The target was the archaeal 30S ribosomal protein S4.

Target sequence: MKRKHKTYSRPKRPFEKQRIEEENKVKEEFGLKNKREIWKAEARIKEMREKAKNIISASPEKQKALFDQLKKIGLNVNSVSDILSLTREDYLKRRLQTVLVKKRLAKTAKEARQLIVHKKVIVNGHAVSIPSFVVPVSLEEKIELKPKKAKVKKVKEEKTVGEENA

Starting binder sequence: WSEESREEVRRKLKEIEELVKDIGDEEIAELMRFLMDDDVDDDEYIDYLQELIILLIEIAKKLSKKKRKRLRRILDELQEIIEKEE

Here is the predicted structure of the unmutated complex.
Amino acid sequence: MKRKHKTYSRPKRPFEKQRIEEENKVKEEFGLKNKREIWKAEARIKEMREKAKNIISASPEKQKALFDQLKKIGLNVNSVSDILSLTREDYLKRRLQTVLVKKRLAKTAKEARQLIVHKKVIVNGHAVSIPSFVVPVSLEEKIELKPKKAKVKKVKEEKTVGEENA
Amino acid sequence: WSEESREEVRRKLKEIEELVKDIGDEEIAELMRFLMDDDVDDDEYIDYLQELIILLIEIAKKLSKKKRKRLRRILDELQEIIEKEE
């Protein structure tokens, strides 16, 4: 079996000032760890566009199957044109990290990443510790946070304040 | 990815296969077959693993309570391997 192609690629002009500034903006907006996460999203969108191009003249059933597949992960597409218009940001919005902010379970993408990495996020009864986890629509309403247990910090603050006042 | 980590994942995939065999999900079966293939490079491997985890979480409630518990343990372990190799 031939090896599958890579799921991402580095930009051909890594020192281009405009691209660097834009990638820094995206990285900050979505709270990404590194620029590889941007390049992975670009590769996924490119793959989706290539599939859409390959089915332009295919049967309506085959086209609908692709649309339904993308709708399952929250990419609301009803035509080949919709798929060709998808951006890397559309894909990044489906990351668990981003979905937590959308659902107001986290205030910022940075906070969301910390909650996920520290295994505070439960998806359909399972802890998920991968910020890049792509949230299907079926699971979006099944995301919850573990109860906050600040016992150590709360007890410390009460003891410290009480001791000083005493 | 180390070959040791890939072998550990293969052992966990065999456990998953036993847990979900009665469900008959073709997409899950296809992903597990790809992950068993020695020719998958590291970038594709991580992506396939994450996709498999998503699908397993989606179907987890179709499993008995006992099987869900085993699945939860396996998914935690898979995520730890991904975090280590990342």

Nothing here was measured experimentally; all structures and binding effects were computational predictions.

## Trial 1: position 51

With p.Glu51Asp in place, predicted binding was much stronger than for the starting design. Glu51, in the binder's third helix, had made no stable contact, whereas Asp51 formed a salt bridge with target Arg44. Binder Gln50, Ile53 and Gln79 also settled against target Phe133. The charge was unchanged, so the shorter side chain probably placed its carboxylate better. This design became the template, the best so far and the basis for further mutations.

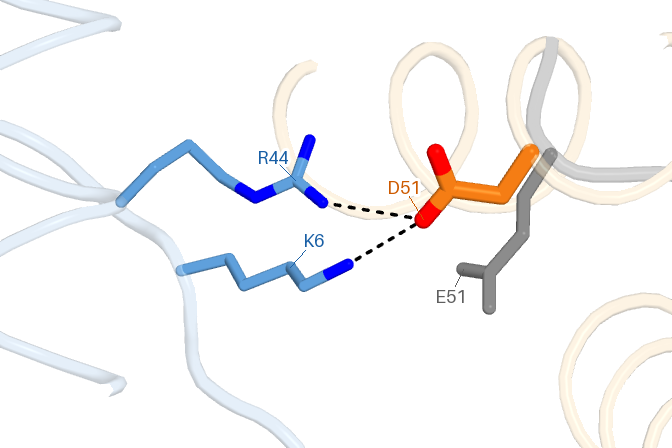
p.Glu51Asp near target Lys6 and Arg44, with the old side chain in gray, the new one in orange and target residues in blue. Only one of the repeated predictions is pictured each time, with dashes for its possible hydrogen bonds; the text goes by what most predictions agree on, which may be fewer bonds.

## Trial 2: positions 27, 71 and 72

Applied to the template, p.Glu27Met + p.Leu71His + p.Arg72Lys yielded a far looser predicted binder. Binder Glu27 had grazed target Gln69 and Lys72, Leu71 had lacked a stable contact, and Arg72, in the fourth helix, had rested against target His126. The mutant could not be placed reliably on the target, and no single mutation could be blamed. The template was kept.

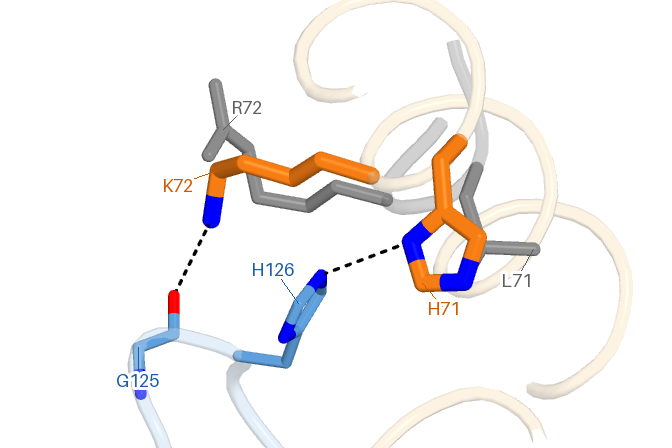
p.Arg72Lys and p.Leu71His near target Gly125 and His126.

## Trial 3: positions 34, 39 and 50

The combination p.Phe34Tyr + p.Asp39Leu + p.Gln50Leu was predicted to compromise binding. Binder positions 34 and 39 made no lasting contact before or after. Gln50 had hydrogen-bonded to target Ser132 and leaned on Phe133, while Leu50, with no polar group, met Ile130 instead. Phe133 gained binder Ile57 as a partner but lost Ile53 and Gln79. The missing amide was a plausible cause, though it was not tested alone. The mutations were dropped.

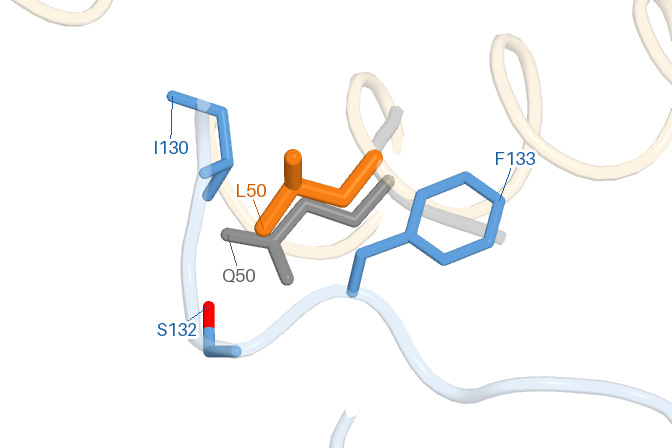
p.Gln50Leu with target Ile130, Ser132 and Phe133.

## Trial 4: position 72

For p.Arg72Leu, the predicted outcome was a large loss of affinity. Binder Arg72 had lain against target His126 and, in the starting design, had hydrogen-bonded to the Gly125 backbone. With leucine, no dependable binding arrangement emerged. This suggested that hydrophobic bulk was not enough beside this target loop, and that a polar group mattered. Arg72 stayed.

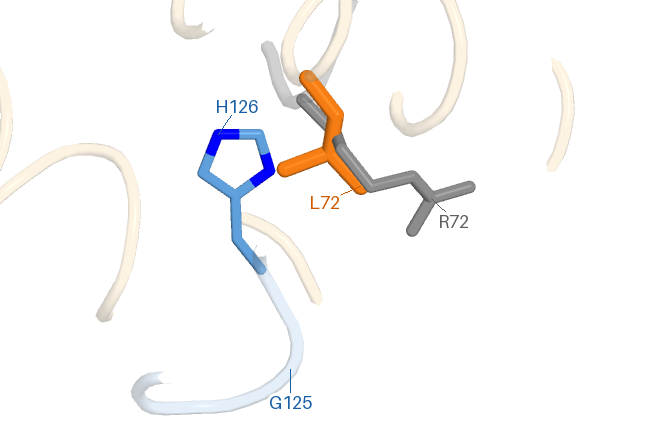
p.Arg72Leu beside target Gly125 and His126.

## Trial 5: positions 50, 72 and 79

With p.Gln50Arg + p.Arg72His + p.Gln79Asp in place, predicted binding was far weaker than for the template. All three binder positions had touched the target: Gln50 at Ser132 and Phe133, and Arg72 at His126. Gln79, in the fourth helix, had hydrogen-bonded to Ser129 and the backbone of Ala127 and Ser129, while contacting Val128 and Phe133. The mutant's placement was too uncertain to show which change did the damage, and it was set aside.

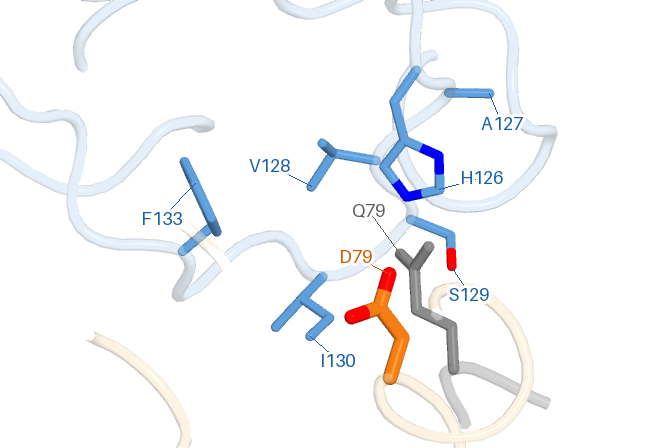
p.Gln79Asp with target His126 through Ile130 and Phe133.

## Trial 6: position 44

The mutation p.Glu44Lys yielded a tighter predicted binder. Neither glutamate nor lysine held a stable target contact from this third-helix position, so the contacts did not explain the gain. Simple charge attraction was also an unlikely reason, since the nearby N-terminal stretch of the target was itself positively charged. Lys44 joined Asp51 in the new template.

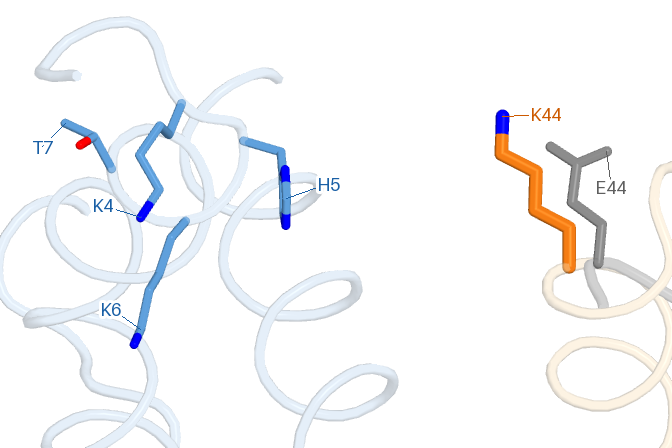
p.Glu44Lys near target Lys4, His5, Lys6 and Thr7.

## Trial 7: position 75

Introducing p.Leu75Phe was expected to impair binding severely. Binder Leu75, in the fourth helix, had only brushed target His126, and Phe75 made fuller contact with it. New contacts also appeared from binder Asp43 to target Arg44, and from Ile57 to Asn124 and Leu139. However, the Asp51 salt bridge disappeared, and Gln50 and Gln79 left target Phe133. The larger ring may have shifted the helices, buying a local contact at the expense of more useful ones. Leu75 was retained.

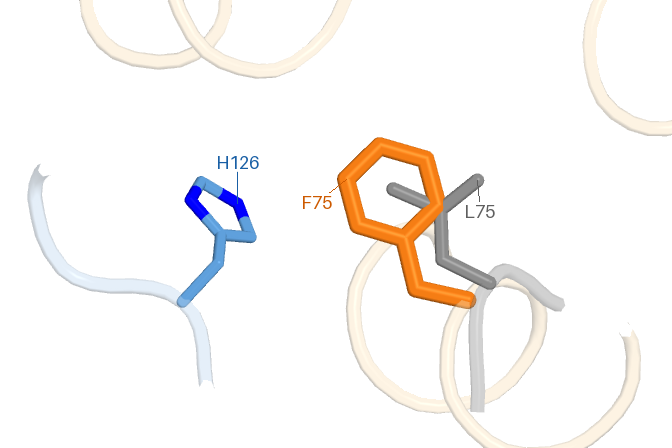
p.Leu75Phe beside target His126.

## Trial 8: position 79

For p.Gln79Glu, the prediction was a steep fall in affinity, with no trustworthy placement on the target. Binder Gln79 had hydrogen-bonded to target Ser129 and the Ala127 and Ser129 backbone, while lying against Val128, Ile130 and Phe133. Glutamate has almost the same shape, but its charged carboxylate cannot donate hydrogen bonds. The site therefore seemed to need a neutral amide, which may also have accounted for part of the loss with Asp79. The template was unchanged.

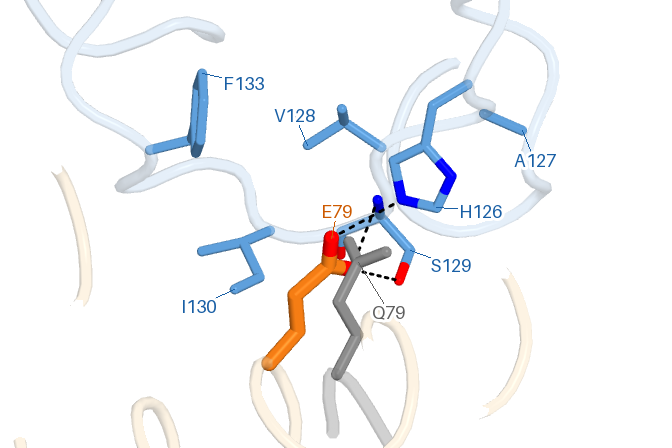
p.Gln79Glu with target His126 through Ile130 and Phe133.

## Trial 9: positions 58, 60 and 86

With p.Glu58Asn + p.Ala60Tyr + p.Glu86Trp in place, modelled binding was much weaker, and the binder shifted on the target. Asn58 kept the third helix's contact with target Leu139 but lost the hydrogen bond from Glu58 to Ser138. Ala60 had touched target His126, whereas Tyr60 found no stable partner. At the binder's previously unengaged C terminus, Trp86 merely skimmed target Lys33, Arg36 and Lys40. Either the lost bond or the added bulk could have been responsible, and the set was discarded.

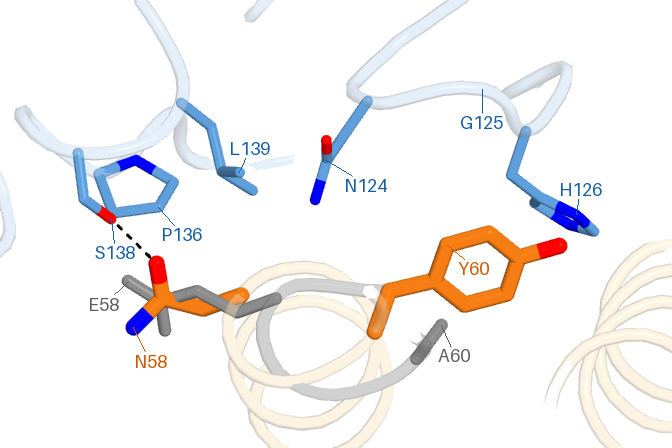
p.Glu58Asn and p.Ala60Tyr with target Asn124, Gly125, His126, Pro136, Ser138 and Leu139.

## Trial 10: position 68

Applied alone, p.Arg68Tyr yielded a binder predicted to be roughly equivalent to the template. In the fourth helix, Arg68 had grazed target His126, and Tyr68 was just as lightly engaged with Asn124 and Gly125. Binder Glu27 gained a salt bridge to target Lys72, and Gln50 reached Ile130, without evident benefit. Position 68 appeared peripheral, and the template stood.

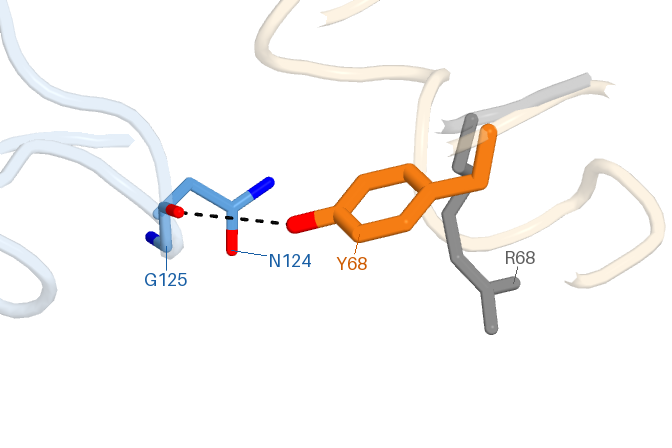
p.Arg68Tyr near target Asn124 and Gly125.

## Trial 11: position 53

Making p.Ile53Leu was predicted to compromise binding badly. Binder Ile53, in the third helix, had sat against target Phe133, but Leu53 made only glancing contact with it and Ile130. Binder Ile57 picked up Phe133 and Leu139, while Gln50 lost Phe133 and Gln79 lost both Val128 and Phe133. Leucine and isoleucine differ only in where they branch, so this patch probably demanded a precise shape as well as hydrophobicity. Ile53 remained.

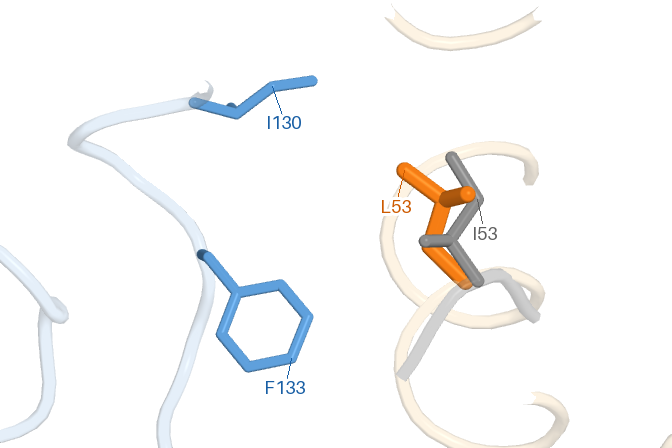
p.Ile53Leu with target Ile130 and Phe133.

## Trial 12: positions 50, 58 and 79

For p.Gln50Ile + p.Glu58Leu + p.Gln79Asn, the computed outcome was a large loss of affinity. Binder Ile50 exchanged target Ser132 and Phe133 for Ile130. Leu58 lay against Pro136 and Leu139 but could not hydrogen-bond to Ser138. Asn79, an amide shorter than glutamine, kept only the bond to the Ala127 backbone. Binder Ile54 and Ile57 gained hydrophobic contacts, although Ile57 left target Val123. Extra packing apparently could not replace the lost hydrogen bonds, but the separate effects were unresolved. None of the mutations was kept.

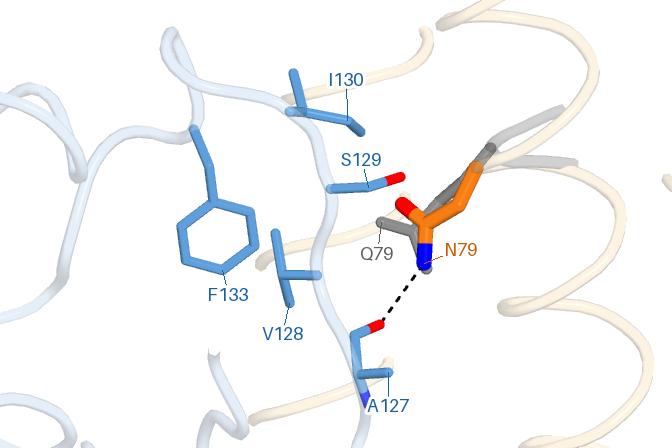
p.Gln79Asn with target Ala127 through Ile130 and Phe133.

## Trial 13: positions 47, 54 and 60

With p.Asp47Met + p.Ile54Met + p.Ala60Leu in place, predicted binding was stronger than for the template. All three lay in the binder's third helix. Met47 replaced a salt bridge to target Arg44 with nonpolar contact, Met54 preserved the contacts with Phe133 and Pro136, and Leu60 offered a larger side chain to His126. Binder Arg72 and Asp76 gained hydrogen bonds to His126, and Glu86 formed a salt bridge with target Lys40. The longer side chains may have seated the binder more snugly, though none could be credited individually. All three entered the template.

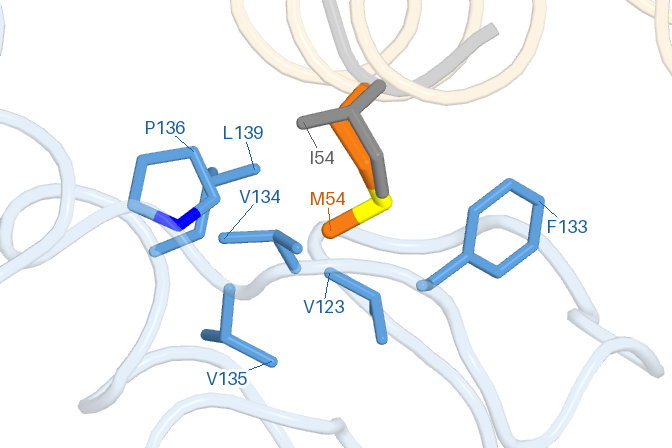
p.Ile54Met with target Val123, Phe133 through Pro136, and Leu139.

## Trial 14: positions 15, 57 and 72

The set p.Glu15Ile + p.Ile57Val + p.Arg72His yielded predicted binding comparable to the template's. Binder position 15 stayed clear of the target. Val57 preserved the contacts with target Val123 and His126 and the backbone hydrogen bond with Asn124. His72 lost the bond to the Gly125 backbone but still touched and hydrogen-bonded to His126, which also gained a bond from binder Gln79. Histidine thus seemed able to supply the polar group that Leu72 had lacked, at least in this setting. The template was retained.

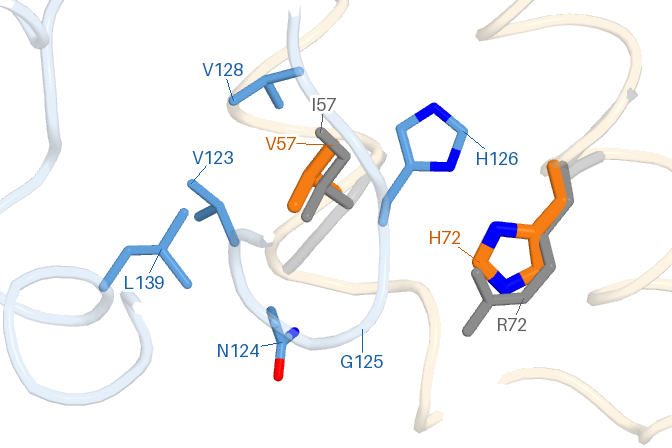
p.Ile57Val and p.Arg72His with target Val123 through His126, Val128 and Leu139.

## Trial 15: positions 27, 42 and 76

Together, p.Glu27Phe + p.Asp42Thr + p.Asp76Glu were expected to weaken binding. Phe27, in the binder's second helix, gave up the salt bridge to target Lys72, and Thr42 lost contact with target Lys4. Glu76 only brushed His126, to which Asp76 had hydrogen-bonded. Binder Gln79 gained a bond to His126, but Arg72 lost its bonds to Gly125 and His126, and Glu86 parted from Lys40. These combined polar losses plausibly explained the decline, and the mutations were not adopted.

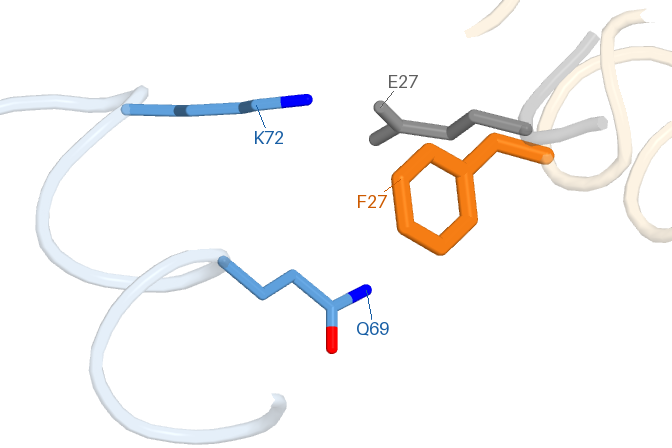
p.Glu27Phe near target Gln69 and Lys72.

## Trial 16: positions 34, 61 and 62

For p.Phe34Met + p.Lys61Asp + p.Lys62Gln, the prediction was essentially no change in affinity. Binder positions 34 and 62 had no stable contacts in either form. Lys61, in the third helix, had touched and hydrogen-bonded to target Asn124, which Asp61 scarcely reached. Meanwhile, binder Asp43 gained a salt bridge with target Arg36. The Lys61 bond was either dispensable or compensated for, and the template stayed as it was.

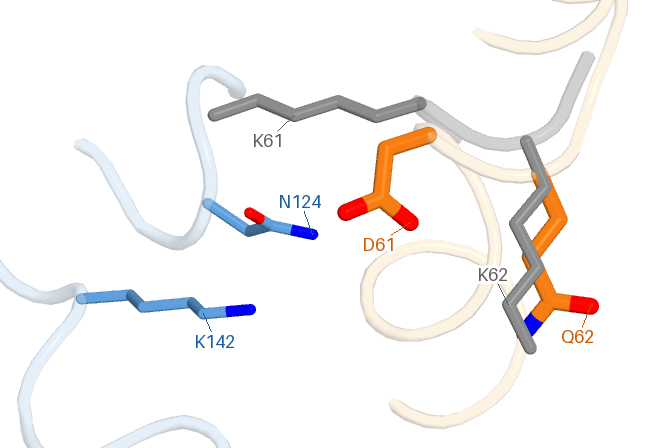
p.Lys61Asp and p.Lys62Gln near target Asn124 and Lys142.

## The final design and the target's preferences

The best design was the template from trial 13, carrying p.Glu44Lys + p.Asp47Met + p.Glu51Asp + p.Ile54Met + p.Ala60Leu. It was predicted to bind far better than the starting design, with a confidently modelled interface.

Final binder sequence: WSEESREEVRRKLKEIEELVKDIGDEEIAELMRFLMDDDVDDDKYIMYLQDLIMLLIEILKKLSKKKRKRLRRILDELQEIIEKEE

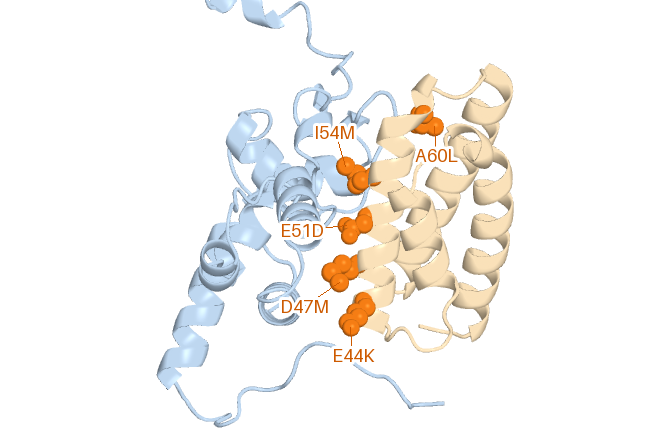
The whole final complex, with the target in pale blue, the binder in pale orange and side chains differing from the start as orange spheres.

The predictions favored a binder whose third and fourth helices covered the target from Val123 to Leu139, especially His126 and Phe133. Among the binder's polar positions, they favored glutamine at 79 for the Ala127 to Ser129 loop, and a hydrogen-bonding residue such as arginine or histidine at 72 for His126. Gln50 facing Ser132, Glu58 facing Ser138 and Asp76 facing His126 also looked worth keeping, although each was changed only in combination.

For nonpolar contact, they favored isoleucine at binder position 53 against target Phe133, isoleucine or valine at 57 against Val123, and leucine at 75 beside His126. Met47, Met54 and Leu60 were favored as a group. Asp51 and Lys44 each improved predicted binding, although the Asp51 salt bridge was not evident in the final model and the benefit of Lys44 remained unexplained.

The changes to avoid, according to the predictions, were an acidic or shortened side chain at 79, leucine at 53 or 72, phenylalanine at 75, and combinations that traded the hydrogen bonds to target Ser132 and Ser138 for extra hydrophobic contact.